The starting design is a 73-residue minibinder with a short strand and three helices, set against a thioesterase from Pseudomonadota. All structures and effects on binding described here come from computer prediction, not from experiments.

Target sequence: MTAVSKDRHLVYTCHLPIRWGDMDAYGHVNNAMYFRYMEEARVQMVADWGAADIAAQHEGPVVITAGCTFLKSVVYPNNMRIDCYVGEPGRSSIMSYYELYASSDPEHMVCEGYAKIVWVDHREARSIAIPEKILETIVKRKV

Starting binder sequence: QRLPEDAGAFLDGPWAALLERNGLADEANRRAFSERMAEVSREFRAQNGDGDEADDELLRLLRRVSDEFVRSH

Predicted complex (target, then binder):
Amino acid sequence: MTAVSKDRHLVYTCHLPIRWGDMDAYGHVNNAMYFRYMEEARVQMVADWGAADIAAQHEGPVVITAGCTFLKSVVYPNNMRIDCYVGEPGRSSIMSYYELYASSDPEHMVCEGYAKIVWVDHREARSIAIPEKILETIVKRKV
Amino acid sequence: QRLPEDAGAFLDGPWAALLERNGLADEANRRAFSERMAEVSREFRAQNGDGDEADDELLRLLRRVSDEFVRSH
Repeated sequence: MTAVSKDRHLVYTCHLPIRWGDMDAYGHVNNAMYFRYMEEARVQMVADWGAADIAAQHEGPVVITAGCTFLKSVVYPNNMRIDCYVGEPGRSSIMSYYELYASSDPEHMVCEGYAKIVWVDHREARSIAIPEKILETIVKRKV
Repeated sequence: QRLPEDAGAFLDGPWAALLERNGLADEANRRAFSERMAEVSREFRAQNGDGDEADDELLRLLRRVSDEFVRSH
């Protein structure tokens, strides 16, 4: 199965255990938890690119647009694999895409999502160019 | 079961740091914040599209919305 369109490139894979407490009262992973899984994967991916903690520096990446589509319920015990893709970078932004698979049924996607990441100057609330070292690292991570 | 298309976008980076430094990092506030920010972003994109100028305007809007959230909580 082709997981990648020609405009998206796999750059990171995150593995997370699903915890019993992630389930809601109906016995399935709470819908909100999918966003936390994608958040963790994105944080790891961006850290892998060498981006500094933006709270400590006045510039860095932020998410300004995101969404997801839930396809299949997941139950504990399980593990989540999150495949993280990026599109072609713009001057200040890059689209990121997420495919989530549970270890209990690894061939069927349970959730897909996206987020637009923009490099910003927090003091001025405006976009800035993606640092060249970040762009170079992203190229090196493409599978 | 379907999730809202745009929930959760605002749970990392400076958005998470904003919530933490204001004592609002509990699950209920994180959820309410992320849903509000995602709604604002989605509605803005529907009206204004993409590009550096649109992104800059959205960033300013998101900053105003986040400040209001913090003030009201």

The binder's strand pairs with a target strand through backbone hydrogen bonding between binder E5 and target C68. The following loop passes the target's E39 and R42. Binder W15 and S41 hydrogen-bond to the backbone of target V63 and I64, while the third helix lies across I64 and reaches toward S127. Each candidate is compared with the baseline, the best design so far. Mutations always refer to the binder.

Q: Binder A9 rests on target A66, D52 forms a salt bridge with target R91, and D56 hydrogen-bonds to target S127. What does A9L/D52W/D56S do?

A: Predicted affinity falls sharply, and the baseline stays. No reliable placement emerges for the binder, so its new contacts are unknown. Added bulk or lost polar bonds could be responsible.

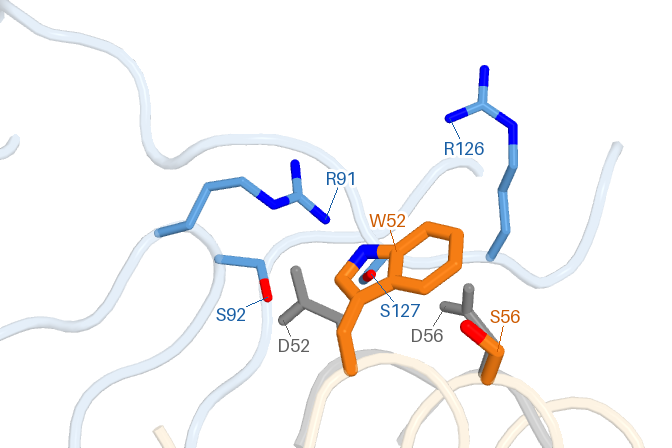
D56S and D52W laid onto the earlier pose near R91 and S127, with old side chains gray, new ones orange and target residues blue. The close-ups each come from a single predicted structure, whose polar contacts are dashed; the text goes by what most predictions agree on, which may be fewer bonds.

Q: In the third helix, L59 lies against the target's I64, V120, A125 and R126. What follows from L59F?

A: The candidate is predicted to bind more tightly and becomes the baseline. F59 keeps V120, A125 and R126 and trades I64 for V62, while binder R60 gains contact with A125. The broad ring probably covers this largely nonpolar patch better than leucine.

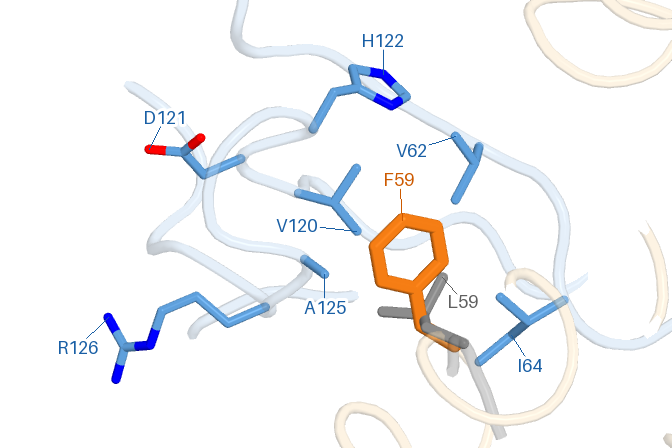
L59F among target V62, I64, V120, A125 and R126.

Q: Binder D55 touches target I64 and V118 and forms a salt bridge with K116. How does D55Y fare?

A: Predicted affinity falls, so D55 stays. Tyrosine keeps those neighbors and adds target S93, but a hydrogen bond to K116 replaces the salt bridge. The extra surface apparently fails to offset the bulk or the lost charge.

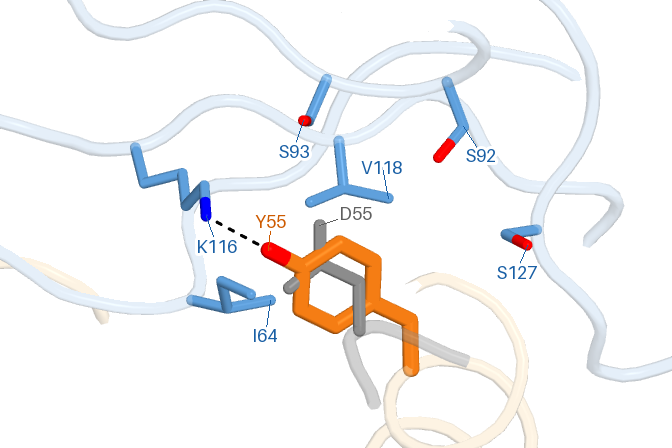
D55Y near target I64, S93, K116 and V118.

Q: Binder L3 grazes target F70, L11 grazes E39, and R63 hydrogen-bonds to the backbone of H122. What about L3E/L11T/R63K?

A: Predicted affinity rises, and all three mutations enter the baseline. T11 hydrogen-bonds to target E39, K63 leans on A125, and E3 only skims C68 and T69. A hydroxyl plausibly suits the acidic E39 better than leucine does, though no mutation is tested alone.

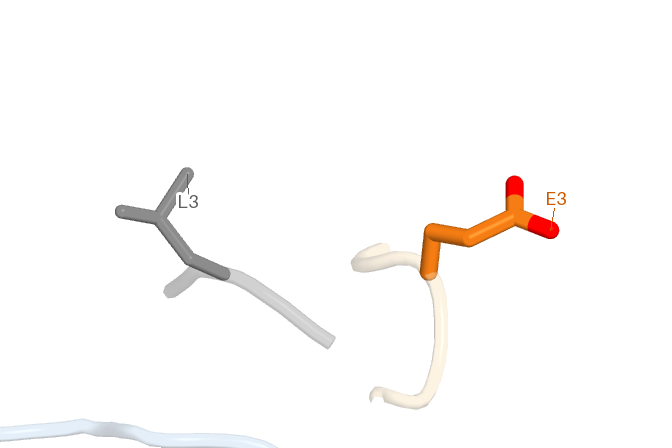
L3E with the old binder laid onto the new pose, and no target residue close enough to draw.

Q: T11 now bonds to target E39, and D55 meets target I64 and K116. Where does T11I/D55G lead?

A: The candidate is predicted to bind far more weakly and is dropped. I11 cannot form the hydroxyl bond, and G55 loses the salt bridge and hardly reaches I64. Glycine also tends to destabilize helices, which may compound these losses.

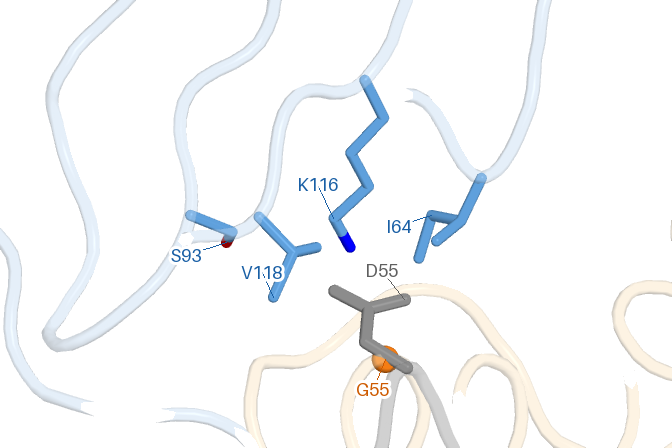
D55G beside target I64, S93, K116 and V118.

Q: D55 pairs with target K116, and F59 covers the patch around target V62 and V120. What happens with D55L/F59L?

A: Predicted affinity falls, leaving the baseline unchanged. L55 contacts V118 and S127 in place of I64 and K116, and L59 loses V62 and I64. Undoing the earlier phenylalanine gain probably explains at least part of this.

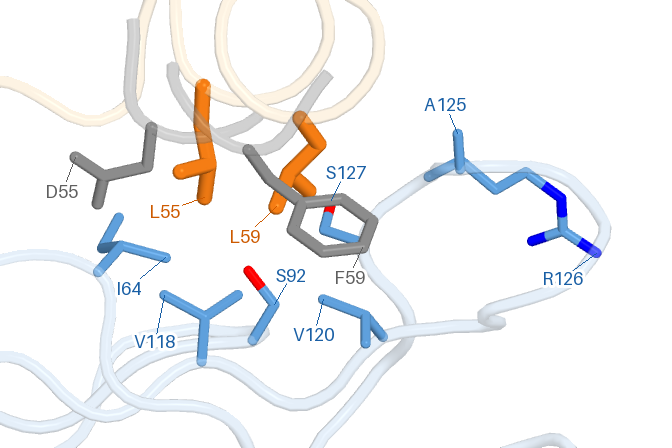
F59L and D55L near target I64, V118, V120 and S127.

Q: Binder E5 pairs with target C68 and touches F35 and F70, S41 bonds to I64 and T65, and L58 rests on I64. What comes of E5I/S41Y/L58I?

A: Predicted affinity drops steeply, and none is kept. I5 preserves the strand pairing but loses F35, Y41 trades hydrogen bonds for simple contact, and I58 scarcely meets I64. Binder D55 also loses packing against I64 and K116, suggesting a disturbed fit along the third helix.

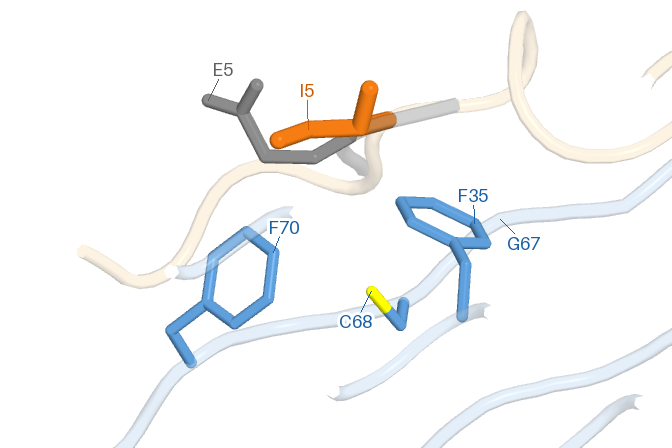
E5I beside target F35, C68 and F70.

Q: Binder R2 lies on target T69 and L71, D55 bridges to K116, and L58 contacts I64. What is the effect of R2Y/D55F/L58F?

A: This candidate is predicted to bind more weakly and is set aside. Y2 moves to F70, and both phenylalanines contact I64, but the K116 salt bridge disappears. Binder E5 also loses its pairing with C68, so the rings may gain surface at the expense of strand alignment.

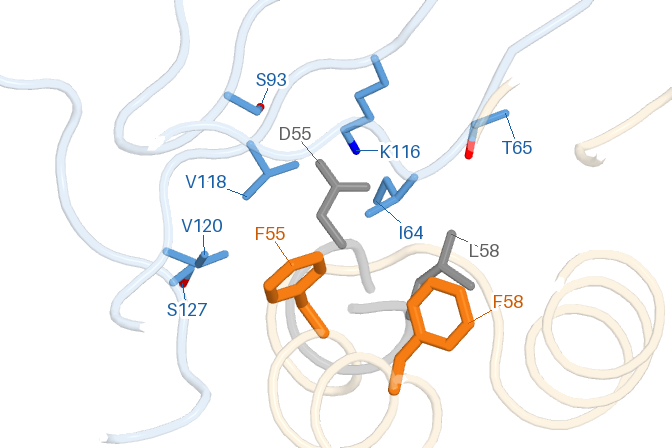
D55F and L58F near target I64, K116, V118 and V120.

Q: Binder P4 brushes target C68 and T69, E5 sits against F35 and F70, and R45 bonds to T65 near the like-charged K116. What does P4R/E5A/R45V bring?

A: Predicted affinity rises, making this the baseline. A5 keeps the contacts of E5, R4 and V45 touch the target only lightly, and binder E3 gains backbone pairing with target F70. Removing proline may help the strand pair, alanine may suit the aromatic neighbors, and V45 removes a likely repulsion. Their shares cannot be separated.

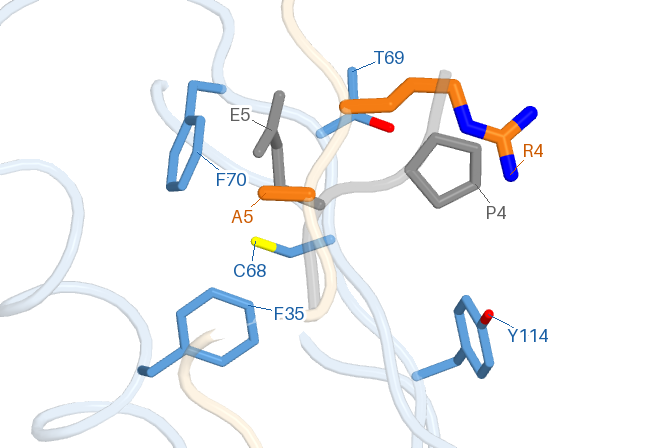
E5A and P4R near target F35, C68, T69 and F70.

Q: L58 rests on target I64, and F59 on target V62, V120, A125 and R126. How does L58I/F59E turn out?

A: There is a large fall in predicted affinity, and the baseline holds. The binder has no dependable pose. A charge on this mostly nonpolar patch is a likely cause, although I58 may contribute, having appeared in an earlier steep fall.

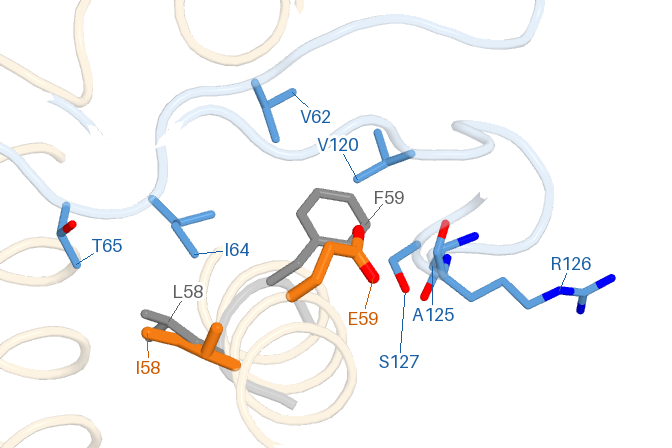
F59E and L58I with target V62, I64, V120 and A125.

Q: R2 touches target T69 and L71, D12 meets E39 and forms a salt bridge with R42, and S41 bonds to the I64 backbone. What changes with R2F/D12E/S41A?

A: Predicted affinity is about the same, so the baseline is retained. F2 keeps the same neighbors and E12 keeps the salt bridge, while the hydrogen bonds from binder positions 11, 12 and 41 to E39 and I64 vanish. Those bonds may be dispensable, or their loss may be offset.

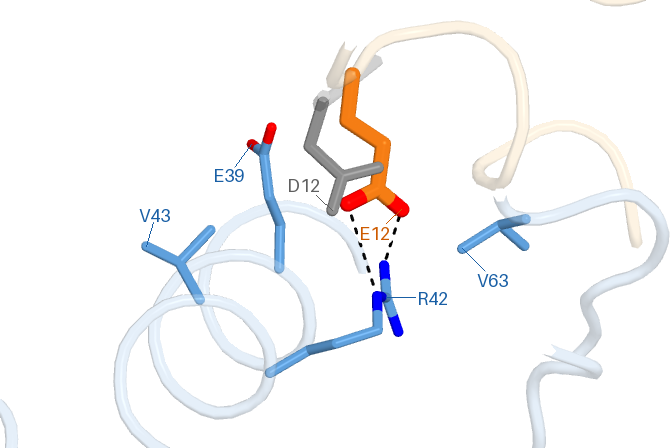
D12E beside target E39 and R42.

Q: Binder A5 pairs with target C68, D12 bridges to R42, and L62 lies on I64. What results from A5E/D12Q/L62A?

A: The candidate is predicted to bind much more weakly and is discarded. E5 loses the strand pairing, Q12 offers R42 only a hydrogen bond, and A62 has no lasting target contact. Since glutamate at position 5 paired with C68 in earlier designs, the slippage probably reflects the combination.

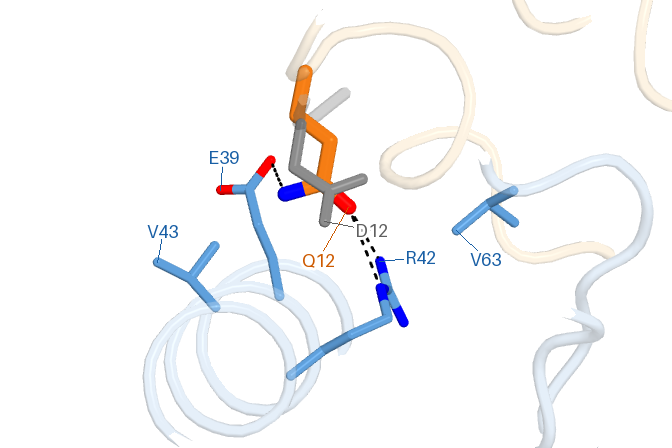
D12Q next to target E39 and R42.

Q: With L62 resting on target I64, what does L62N do by itself?

A: Predicted affinity falls, and leucine remains. N62 makes only glancing contact with target V63 and I64. A polar amide is probably a poor partner for these hydrocarbon side chains.

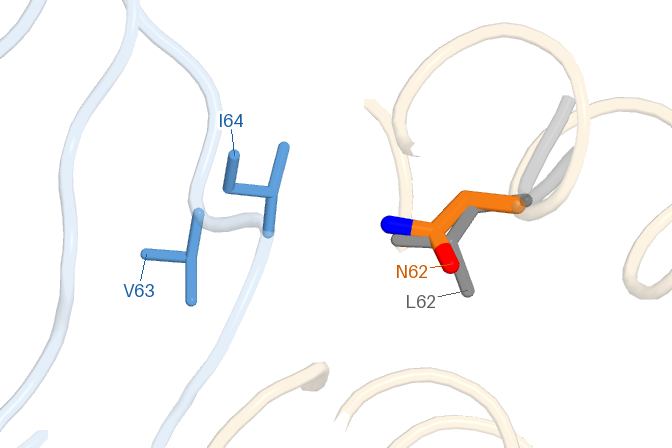
L62N by target V63 and I64.

Q: Binder A7 just brushes target F35, while D55 contacts I64 and forms its salt bridge with K116. What about A7D/D55S?

A: Predicted affinity holds roughly level, and the baseline stays. D7 remains peripheral, S55 hydrogen-bonds to K116, and binder D50 swaps its K116 salt bridge for a backbone hydrogen bond. Charge at position 55 thus seems optional when the replacement is small and polar. Tyrosine, which also bonded to K116, may have been too large.

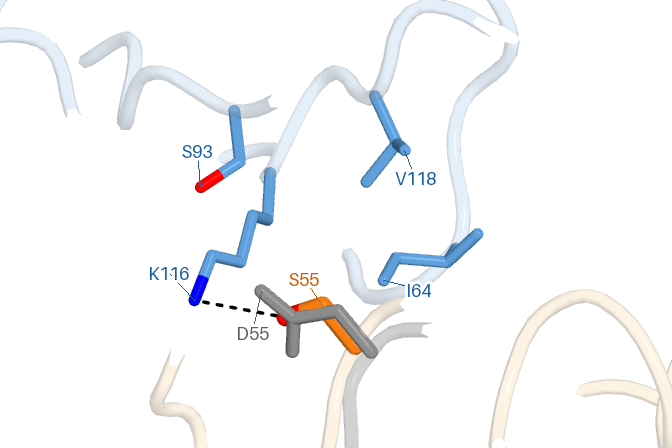
D55S near target I64, S93 and K116.

Q: L62 makes a nonpolar contact with target I64. How does L62W compare?

A: Predicted affinity plunges, so the mutation is dropped. The binder can no longer be placed with any certainty. Tryptophan is probably too bulky here, which, together with the asparagine result, suggests a need for a medium-sized nonpolar side chain.

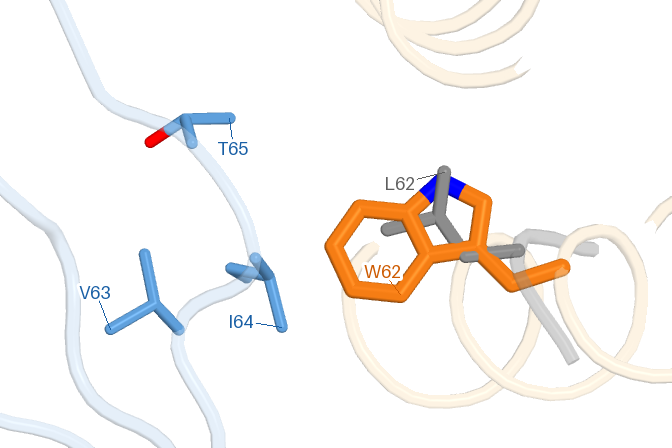
L62W alongside target V63, I64 and T65.

Q: Binder D50 forms a salt bridge with target K116, and F59 covers target V62, V120, A125 and R126. What follows from D50N/F59M?

A: This pair is predicted to bind more weakly and is not kept. N50 retains a hydrogen bond to K116, and M59 exchanges V62 for I64, giving the contacts leucine originally had. Losing either the charge or the ring could account for the decline.

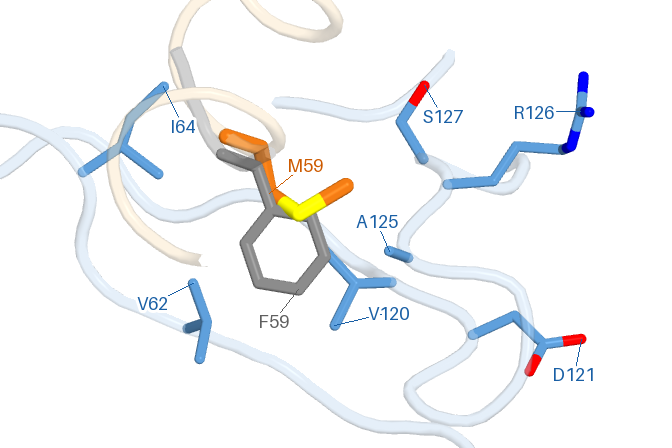
F59M among target V62, I64, V120, A125 and R126.

Q: R2 contacts target T69 and L71, R4 skims C68 and T69, and F59 spans the V120 patch. What happens with R2M/R4M/F59M?

A: Predicted affinity falls, and the baseline is unchanged. M2 keeps its neighbors and M4 settles on T69, but M59 holds only V120. Both candidates with F59M lose ground, which points toward the missing ring without isolating it.

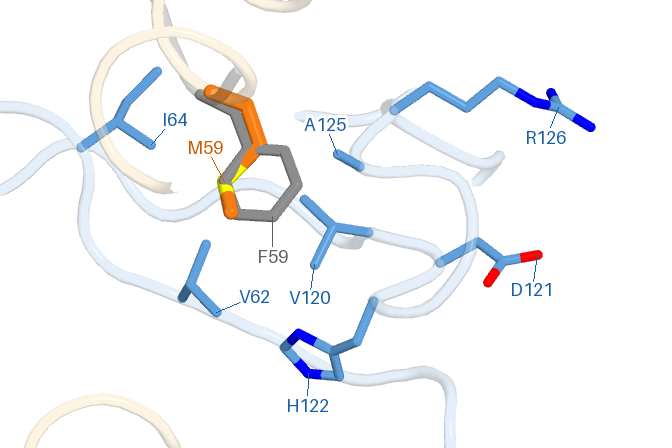
F59M with target V62, V120, A125 and R126.

Q: R21, in the first helix, has no lasting target contact, while D56 hydrogen-bonds to the side chain and backbone of target S127. What does R21Q/D56N do?

A: The candidate is predicted to bind more tightly, and both mutations join the baseline. Q21 stays clear of the target, and N56 keeps the S127 bonds. Nearby, binder D52 gains contacts with target R91 and S92, and binder R60 with A125. The third helix may sit better, but the mutated residues' own contacts do not explain the gain.

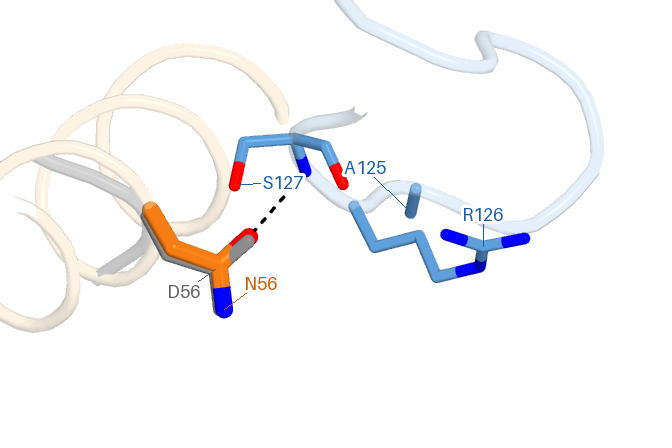
D56N beside target A125, R126 and S127.

Q: Binder A5 touches target F35 and F70, A9 touches F35 and A66, and W15 bonds to the V63 backbone. How does A5V/A9V/W15Y fare?

A: Predicted affinity is essentially unchanged, so the baseline stands. All those contacts survive, and V9 adds a backbone hydrogen bond to target R42. These sites appear to tolerate conservative changes.

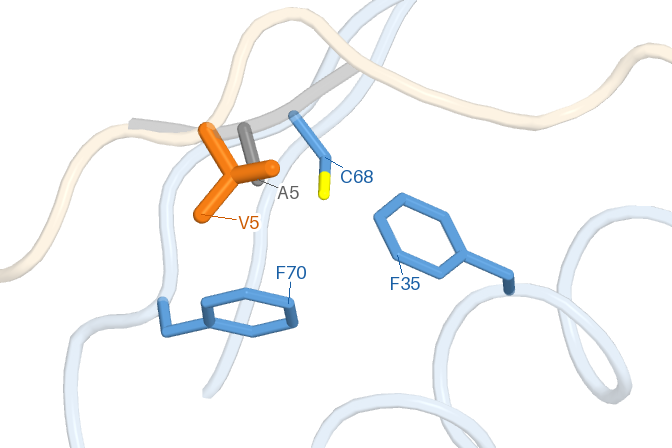
A5V near target F35, C68 and F70.

The best design overall carries L3E/P4R/E5A/L11T/R21Q/R45V/D56N/L59F/R63K. It is predicted to bind far more tightly than the start, with a confidently modelled interface.

Final binder sequence: QRERADAGAFTDGPWAALLEQNGLADEANRRAFSERMAEVSREFVAQNGDGDEADNELFRLLKRVSDEFVRSH

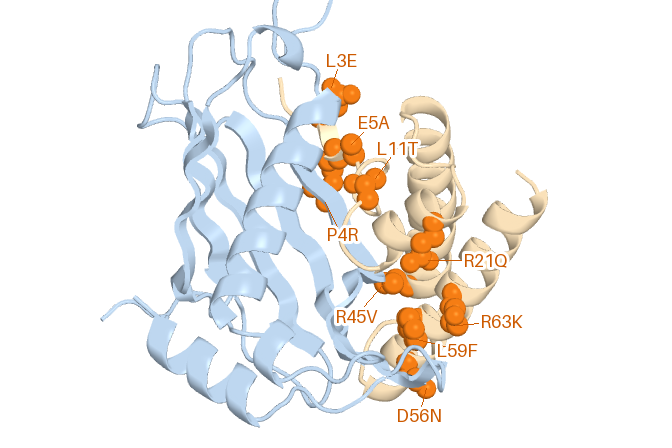
The final complex, with the target pale blue, the binder pale orange and side chains that differ from the start as orange spheres.

For this target, the predictions favor a binder whose third helix fits closely over the nonpolar surface around target V62, I64 and V120. Phenylalanine at binder position 59 is the clearest single gain. Leucine is favored at 62, where both a polar and a bulky replacement lower predicted affinity, and is the safest choice at 58.

They also favor a strand whose backbone pairs with target C68 and F70 through binder positions 5 and 3, with alanine or valine at 5 against F35 and F70. Polar partners complete the interface: binder T11 for target E39, an acid at 12 for R42, D52 for R91, N56 for S127, and D50 with a small polar residue at 55 for K116. Most of these preferences rest on combined mutations and are less certain.

The predictions argue against large side chains or glycine at 55, a charge at 59, and combinations that unseat the strand. Added bulk tends to help only where the target offers a matching surface, as it appears to at position 59.